The target was a DUF4404 domain-containing protein from Rosistilla.

Target sequence: MPEDQLGQELERLHAMLAAQEELTDEQREKLQQLADDIEAALGKSDAPTDFGDQIDELIRDFEVNHPTVTDLLRRIVDGLANLGI

Starting nanobody, numbered sequentially along the chain: EVQLVESGGGLVQPGGSLRLSCAASDYTLSDYIVGWYRQAPGKGREFVAAISTNGGTYYADSVKGRFTISRDNSKNTVYLQMNSLRAEDTAVYYCAALDENDPDSFYWGQGTQVTVSS

Modelled complex:
């Protein structure tokens, strides 16, 4: 299921937050909040279409120093697009 | 598949404590990020806590201050100390291992039941 695949990517993102020891408390909170917001939206069929813009801002923050987080964020964008979000 | 075995679940009263263990049959669990997740009946799995290969920890807001994740590499085991347990903590708890350099790697244990009931 597409929702199960996106759920797995979110589970990976949570685990990767522990691995990224250079993250500030603010960066961790932003990623955690994103994951929580997406999970809440998956519980409803009507989600905001601005997740893509929100995630693009995070990708710019992380792409230089955190390539694995960036790869996960891109997979999350793809999963949201497949769900019409 | 990495073979993970959870233990330490059980029935406990509200306000009580349990310690969960996640052990691997191989000798390299220290090379993985280890996370705890839980799934209540009829709900999706939710993140609880994770510990990095270097010992960094991360917790869901719902458990911060009550749960502590730790790692004992000499025993190839990760622990989840759960204090001040509440009814909403009732779930099957799973540990999972992730290679931080391969986001496609993600291995699960079989789960251990935690029930918080008066």
């Amino acid at each position: 299921m597409p929702e199960d695949q996106l759920g797995q990517e979110l589970e990976r993102l949570h685990a990767m937050l522990a691995a990224q020891e250079e993250l500030t408390d603010e960066q961790r909170e932003k990623l955690q909040q994103l994951a929580d917001d997406i999970e809440a939206a998956l519980g409803k069929s009507d989600a905001p279409t601005d997740f893509g813009d929100q995630i693009d801002e995070l990708i710019r923050d992380f792409e230089v120093n955190h390539p694995t987080v960036t790869d996960l964020l891109r997979r999350i964008v793809d999963g949201l697009a497949n769900l019409g979000i | 598949e990495v073979q993970l075995v959870e233990s330490g679940g059980g029935l406990v009263q509200p306000g009580g404590s349990l310690r969960l263990s996640c052990a691997a049959s191989d000798y390299t669990l220290s090379d993985y990020i280890v996370g705890w997740y839980r799934q209540a009946p009829g709900k999706g799995r939710e993140f609880v806590a994770a510990i990095s290969t270097n010992g960094g920890t991360y917790y869901a807001d719902s458990v911060k201050g009550r749960f502590t994740i730790s790692r004992d590499n000499s025993k190839n085991t990760v622990y989840l100390q759960m204090n001040s347990l509440r009814a909403e903590d009732t779930a099957v708890y799973y540990c999972a291992a992730l290679d931080e350099n391969d986001p496609d790697s993600f291995y699960w244990g079989q789960g251990t039941q935690v029930t918080v009931s008066s």

All structures and binding effects described here were computed rather than measured, and they may be mistaken.

The first round tried E100F in the nanobody's CDR3. The starting design could not be placed reliably on the target, so Glu100 had no known partners. The mutation was predicted to diminish binding. It traded a negative charge for an aromatic ring, but the complex remained undefined, and no contact could explain the loss.

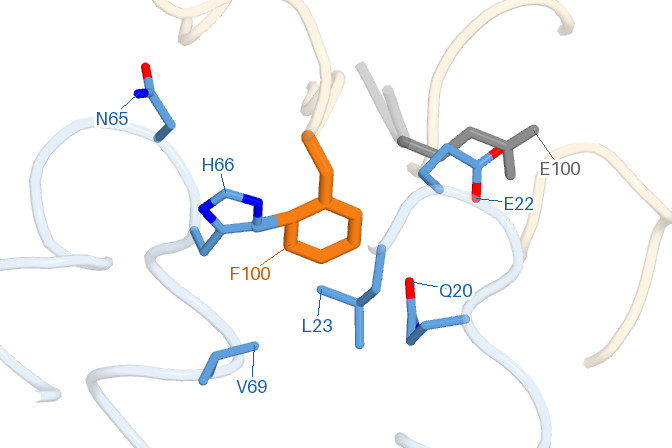
E100F near the target's Glu22, Leu23, His66 and Val69, with the old binder laid onto the new pose; in close-ups the old side chain is gray, the new one orange and target residues blue. Each close-up shows one of several predicted models, with close polar atoms joined by dashes; the discussion ignores those that don't recur across predictions.

Round two made P103S, also in CDR3, at a proline with no established contacts. Predicted binding was reduced. Serine is small and polar and frees the backbone from proline's ring, which may have loosened the loop, though there was no dependable model in which to check this.

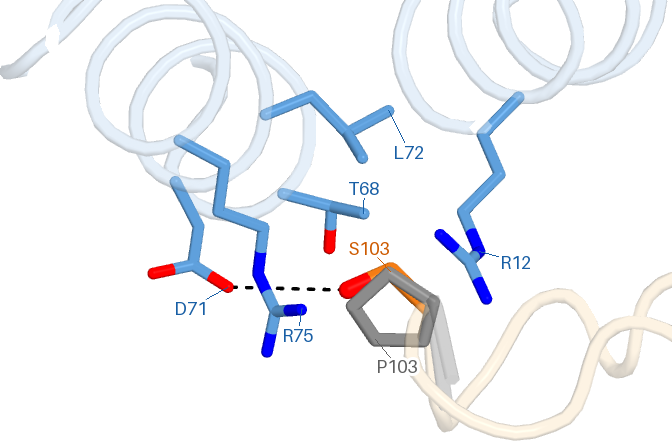
P103S with the target's Arg12, Thr68, Asp71, Leu72 and Arg75.

In CDR2, G56K put a long, positively charged side chain in place of a glycine whose position against the target was unknown. This was expected to hurt. The docking stayed uncertain, leaving it open whether the charge, the bulk or the loss of glycine's flexibility mattered.

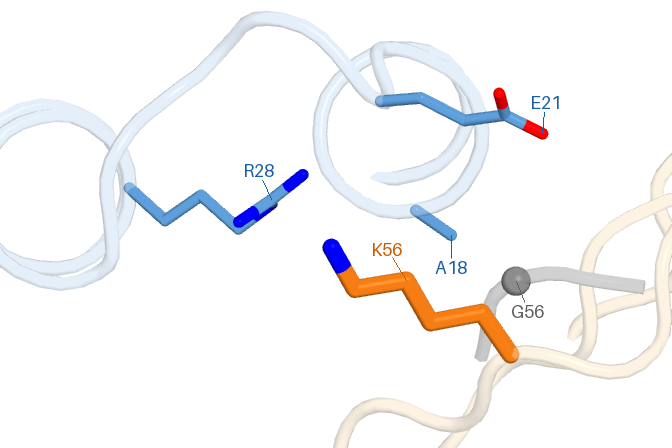
G56K beside the target's Ala18, Glu21 and Arg28.

Next came I33L in CDR1, where Ile33 likewise had no assignable partner. Predicted affinity fell. Leucine is just as large and about as hydrophobic, but branches one carbon farther from the backbone. Shape may therefore have mattered, although neither version gave a trustworthy complex.

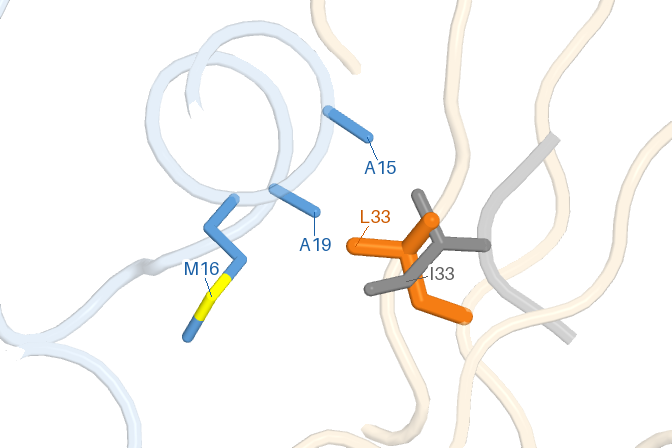
I33L with the target's Ala15, Met16 and Ala19.

Round five tested L98K near the start of CDR3, again without knowing what the old residue touched. The mutation was predicted to impair binding. No clear binding mode emerged. A lysine would be costly if this position needed to be buried, but that was only a chemical guess.

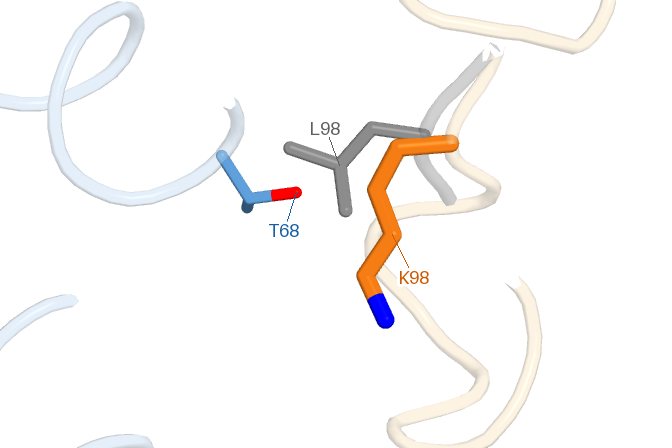
L98K and the target's Thr68, with the old binder laid onto the new pose.

At the other end of CDR3, F106V replaced a phenylalanine that could not be tied to any part of the target. Predicted binding was reduced. Valine offers much less surface than an aromatic ring, and the variant found no settled position either.

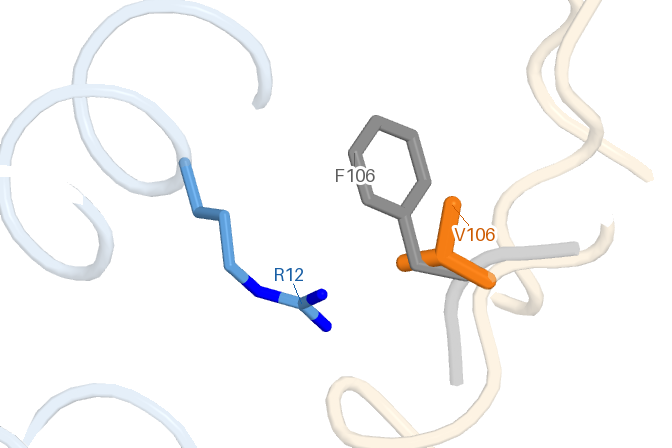
F106V and the target's Arg12, with the old binder laid onto the new pose.

Round seven returned to Glu100, whose partners were still unknown, with E100I. It was expected to hurt binding. As with phenylalanine, replacing the acid with a hydrophobic side chain was not enough to define an interface in the starting sequence.

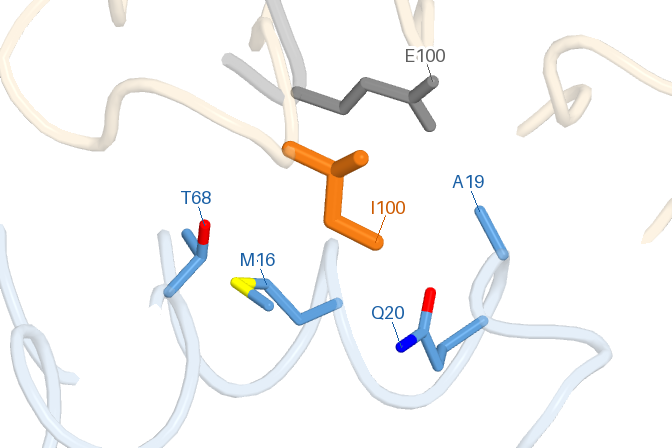
E100I among the target's Met16, Ala19, Gln20 and Thr68.

P103W then substituted the largest side chain for Pro103, which also had no known neighbors on the target. Predicted affinity fell, and the placement remained doubtful. Neither a small polar residue nor a bulky aromatic one had helped here, and the starting design was still the parent sequence.

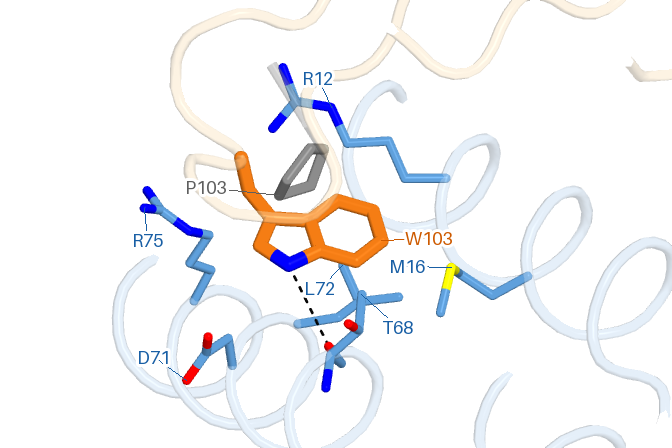
P103W with the target's Arg12, Met16, Thr68, Asp71, Leu72 and Arg75.

Round nine made Y58N in CDR2, at a tyrosine with no identifiable contacts. The mutation was predicted to boost binding greatly, and the nanobody now took up a well-defined position. Asn58 hydrogen-bonded to the backbone of the target's His14 and to Gln32, and lay against Leu17 and Ala18. A short amide can form such bonds close to a helix surface, where the tyrosine ring may have been too large to allow a close approach. Y58N was carried forward into the parent sequence.

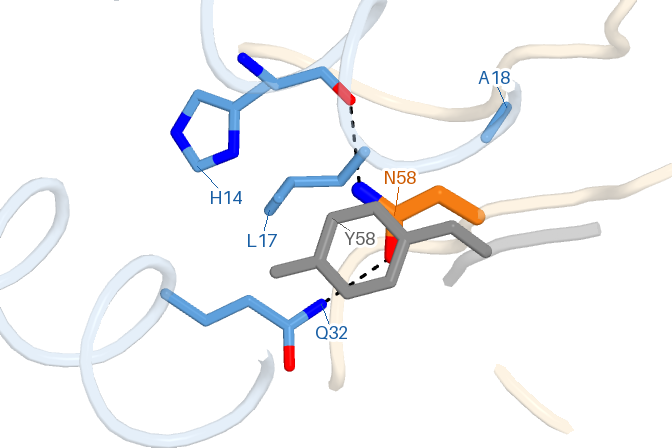
Y58N with the target's His14, Leu17, Ala18 and Gln32.

In this new parent, Gly56 only grazed the target's Ala18, and round ten tried G56S. Predicted binding was reduced. Ser56 brushed Ala18 and Glu21 without forming a hydrogen bond. These slight contacts did not explain the loss, but the CDR2 turn may have preferred a backbone shape that glycine adopts most easily.

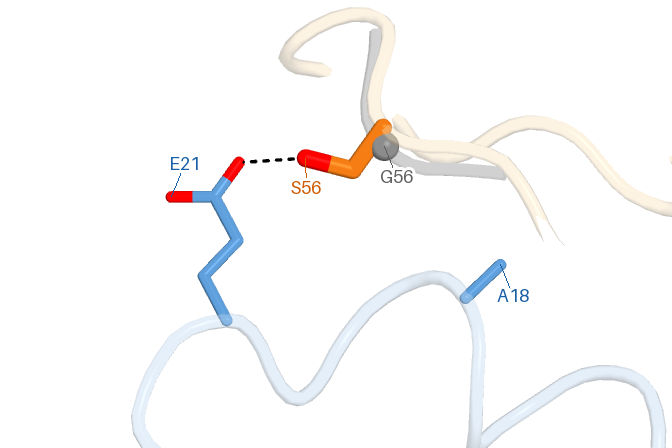
G56S beside the target's Ala18 and Glu21.

The following mutation was F106I. The nanobody's Phe106 rested against the target's Glu11 and Arg12. Predicted affinity fell sharply, and the variant could no longer be docked with any certainty. A flat ring can lie along the aliphatic stems of such charged residues and interact with an arginine's guanidinium group. Isoleucine probably could not reproduce that fit, in keeping with the earlier result for valine.

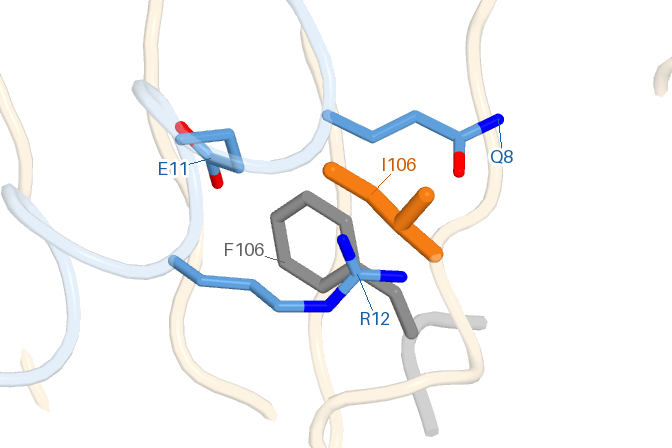
F106I with the target's Gln8, Glu11 and Arg12.

Round twelve revisited Gly56 and its faint contact with the target's Ala18, this time with G56P. It was predicted to impair binding severely. Pro56 still just reached Ala18, but elsewhere the nanobody lost the contacts of Ala50 with the target's Ala15, Ser52 with Ala18, and Leu98 with Arg12, while its Pro103 gained one with Thr68. Proline's restricted backbone probably distorted CDR2 and shifted the whole interface. Lysine, serine and proline had all fared worse than glycine, which suggested that the position mattered for the shape of the loop.

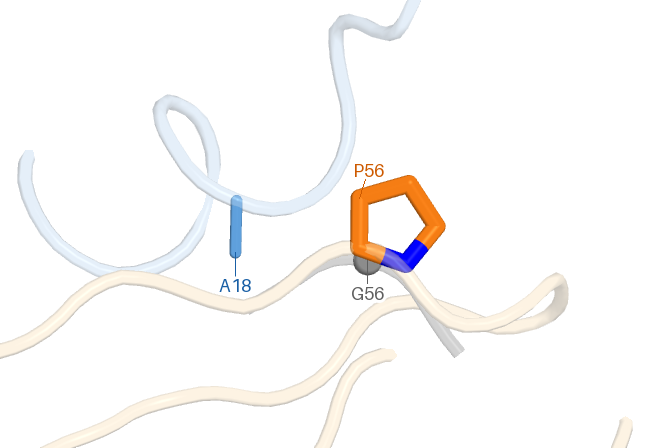
G56P next to the target's Ala18.

Round thirteen tried E100F again, now in the parent carrying Asn58, where Glu100 touched only the target's Met16. Predicted binding was improved. Phe100 nestled among the target's Met16, Ala19, Glu22, Leu23, His66 and Val69, and its backbone hydrogen-bonded to Thr68. In CDR2, Ser52 and Thr53 gained hydrogen bonds to the target's Glu21 and Asn54 came to lie against it, while Ile33 in CDR1 lost touch with Met16.

The largely nonpolar pocket, with an acid at its edge, plausibly suited a ring better than another carboxylate. Since the same mutation had been unfavorable in the starting design, its value apparently depended on Asn58 first establishing the binding mode. E100F joined the parent sequence.

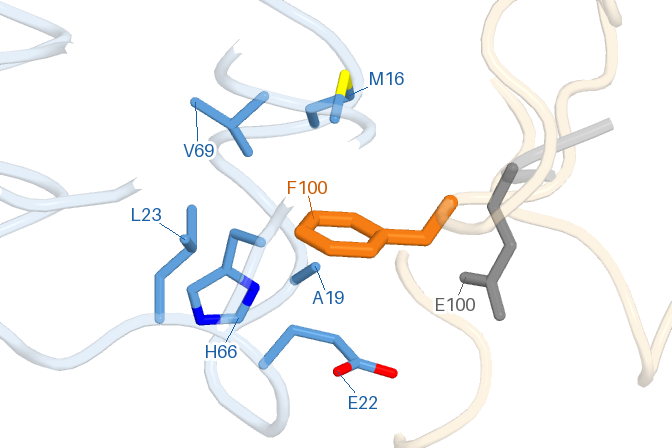
E100F among the target's Met16, Ala19, Glu22, Leu23, His66 and Val69.

S52W came next, at a CDR2 serine that sat against the target's Ala18 and Ala19 and hydrogen-bonded to Glu21. The mutation was expected to hurt badly. No reliable complex remained. Tryptophan removed the hydroxyl and probably demanded far more room than existed where CDR2 met the end of the target helix.

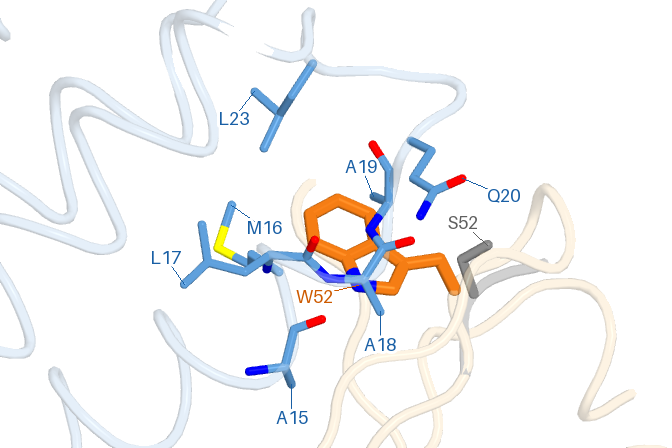
S52W laid onto the earlier design's pose, with the target's Ala15, Met16, Ala18, Ala19 and neighboring residues.

Round fifteen made F100L, changing the residue that filled the pocket between the target's Met16, Ala19, Glu22, Leu23, His66 and Val69 and bonded through its backbone to Thr68. Predicted affinity dropped steeply, and the nanobody's position became uncertain again. Hydrophobicity alone did not seem to be sufficient. Leucine is shorter and not flat, and it probably could not span the pocket as the ring had.

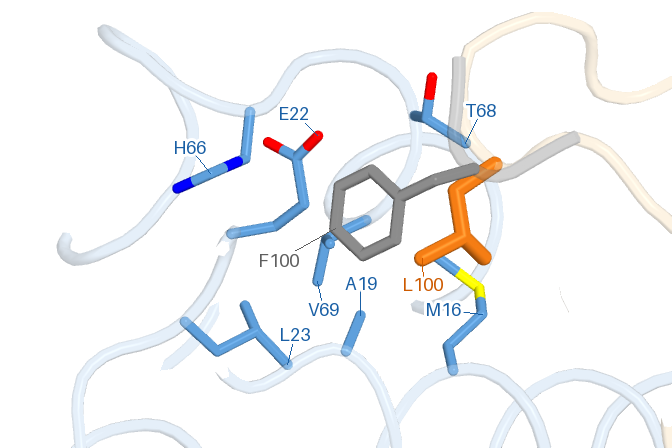
F100L laid onto the earlier design's pose, with the target's Met16, Ala19, Leu23, His66 and Val69.

P103I altered a proline that, in the current parent, contacted just the target's Thr68. It was predicted to improve binding. Ile103 kept that contact, reached the target's Leu72 and Arg75, and made a backbone hydrogen bond to Arg12. The branched side chain probably covered this helical surface better, and removing the proline ring may have let the backbone adjust. Serine and tryptophan had been tested only before the interface was defined, so they were not direct comparisons. P103I was kept in the parent sequence.

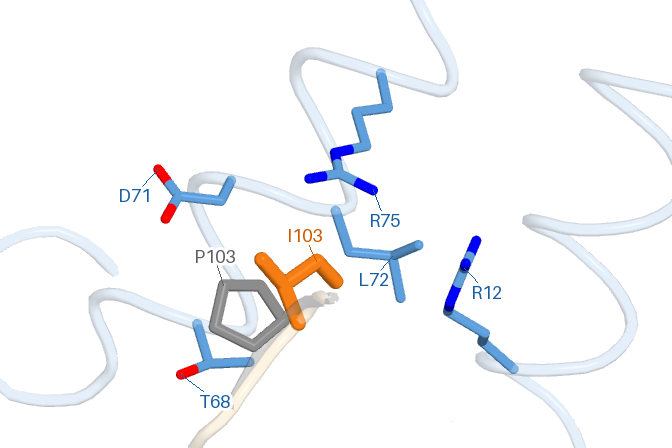
P103I with the target's Arg12, Thr68, Asp71, Leu72 and Arg75.

Round seventeen shortened that side chain by one carbon with I103V. Ile103 had been lying against the target's Thr68, Leu72 and Arg75, with its backbone bonded to Arg12. Predicted binding was reduced. Val103 retained all of these partners, and the nanobody's Leu98 even gained a contact with Arg12, so the pattern of contacts did not account for the drop. Valine may simply have filled the same space less completely.

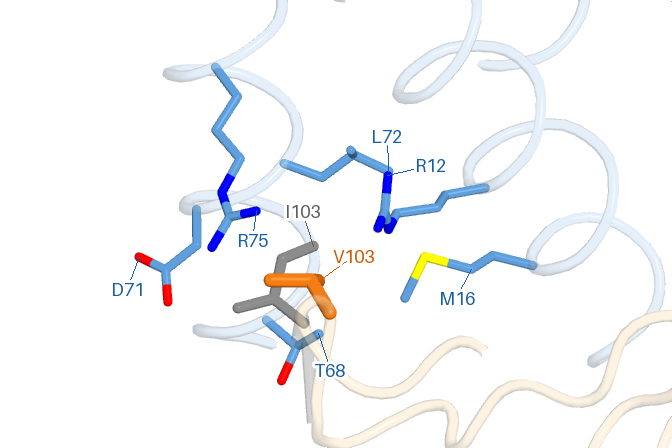
I103V with the target's Arg12, Met16, Thr68, Leu72 and Arg75.

Round eighteen tried N54L in CDR2, where Asn54 leaned on the target's Glu21. Predicted binding was essentially unchanged. Leu54 kept that contact and added a backbone hydrogen bond to Glu21, a bond that did not require a leucine side chain. The position probably lay at the rim of the interface, where either residue could be accommodated. The parent kept its asparagine.

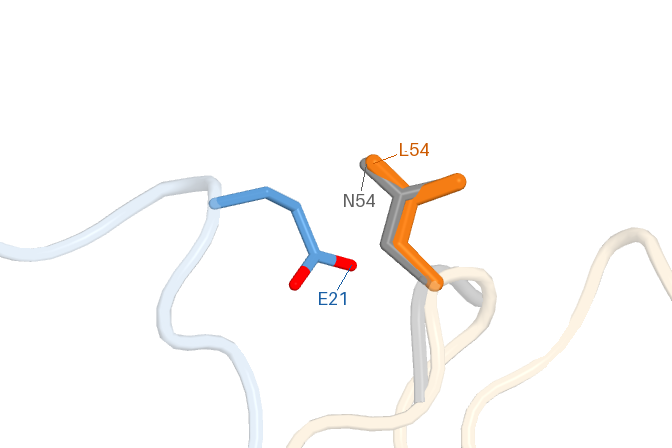
N54L beside the target's Glu21.

The best design of the run thus carried Y58N, E100F and P103I. It was predicted to bind far better than the starting nanobody, with a well-defined modelled interface.

Final sequence: EVQLVESGGGLVQPGGSLRLSCAASDYTLSDYIVGWYRQAPGKGREFVAAISTNGGTNYADSVKGRFTISRDNSKNTVYLQMNSLRAEDTAVYYCAALDFNDIDSFYWGQGTQVTVSS

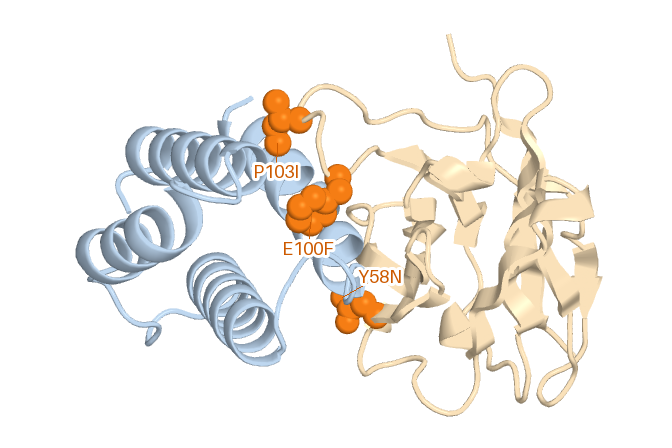
The whole final complex, with the target in pale blue, the nanobody in pale orange and the side chains that differ from the start as orange spheres.

The predictions favored a binder that fitted closely along the target helix from Glu11 to Ala18, followed the loop beyond it, and reached across to the stretch from His66 to Arg75. In CDR2, that meant compact residues. Asparagine at 58 bonded to the backbone of the target's His14 and lay against Leu17 and Ala18, although its earlier bond to Gln32 was absent from the final model. Ser52 and Thr53 supplied hydrogen bonds to Glu21, glycine was preferred at 56, and position 54 accepted either asparagine or leucine.

In CDR3, the predictions favored hydrophobic side chains of particular shapes: phenylalanine at 100 for the pocket around the target's Met16, Leu23 and Val69, isoleucine at 103 against Thr68, Leu72 and Arg75, and phenylalanine at 106 over Glu11 and Arg12. Around them, the nanobody's Ile33 and Ala50 met the target's Ala15, Leu98 met Met16, and Asp104 formed a salt bridge with Arg75. The framework also took part, with Phe47 against the target's His14, and Tyr37, Trp108 and a salt-bridging Arg45 gathered around Glu11. Of these supporting residues, only Ile33 and Leu98 were varied, and only before the binding mode was defined.

The changes to avoid, by these predictions, were bulk at nanobody position 52, tyrosine in place of Asn58, replacement of Gly56 (especially by proline), aliphatic substitutes for the rings at 100 and 106, and a shorter side chain at 103. The phenylalanine at 100 was favored only once Asn58 was present, so a mutation that scored poorly in an unsettled complex could be worth testing again after an anchoring contact was in place.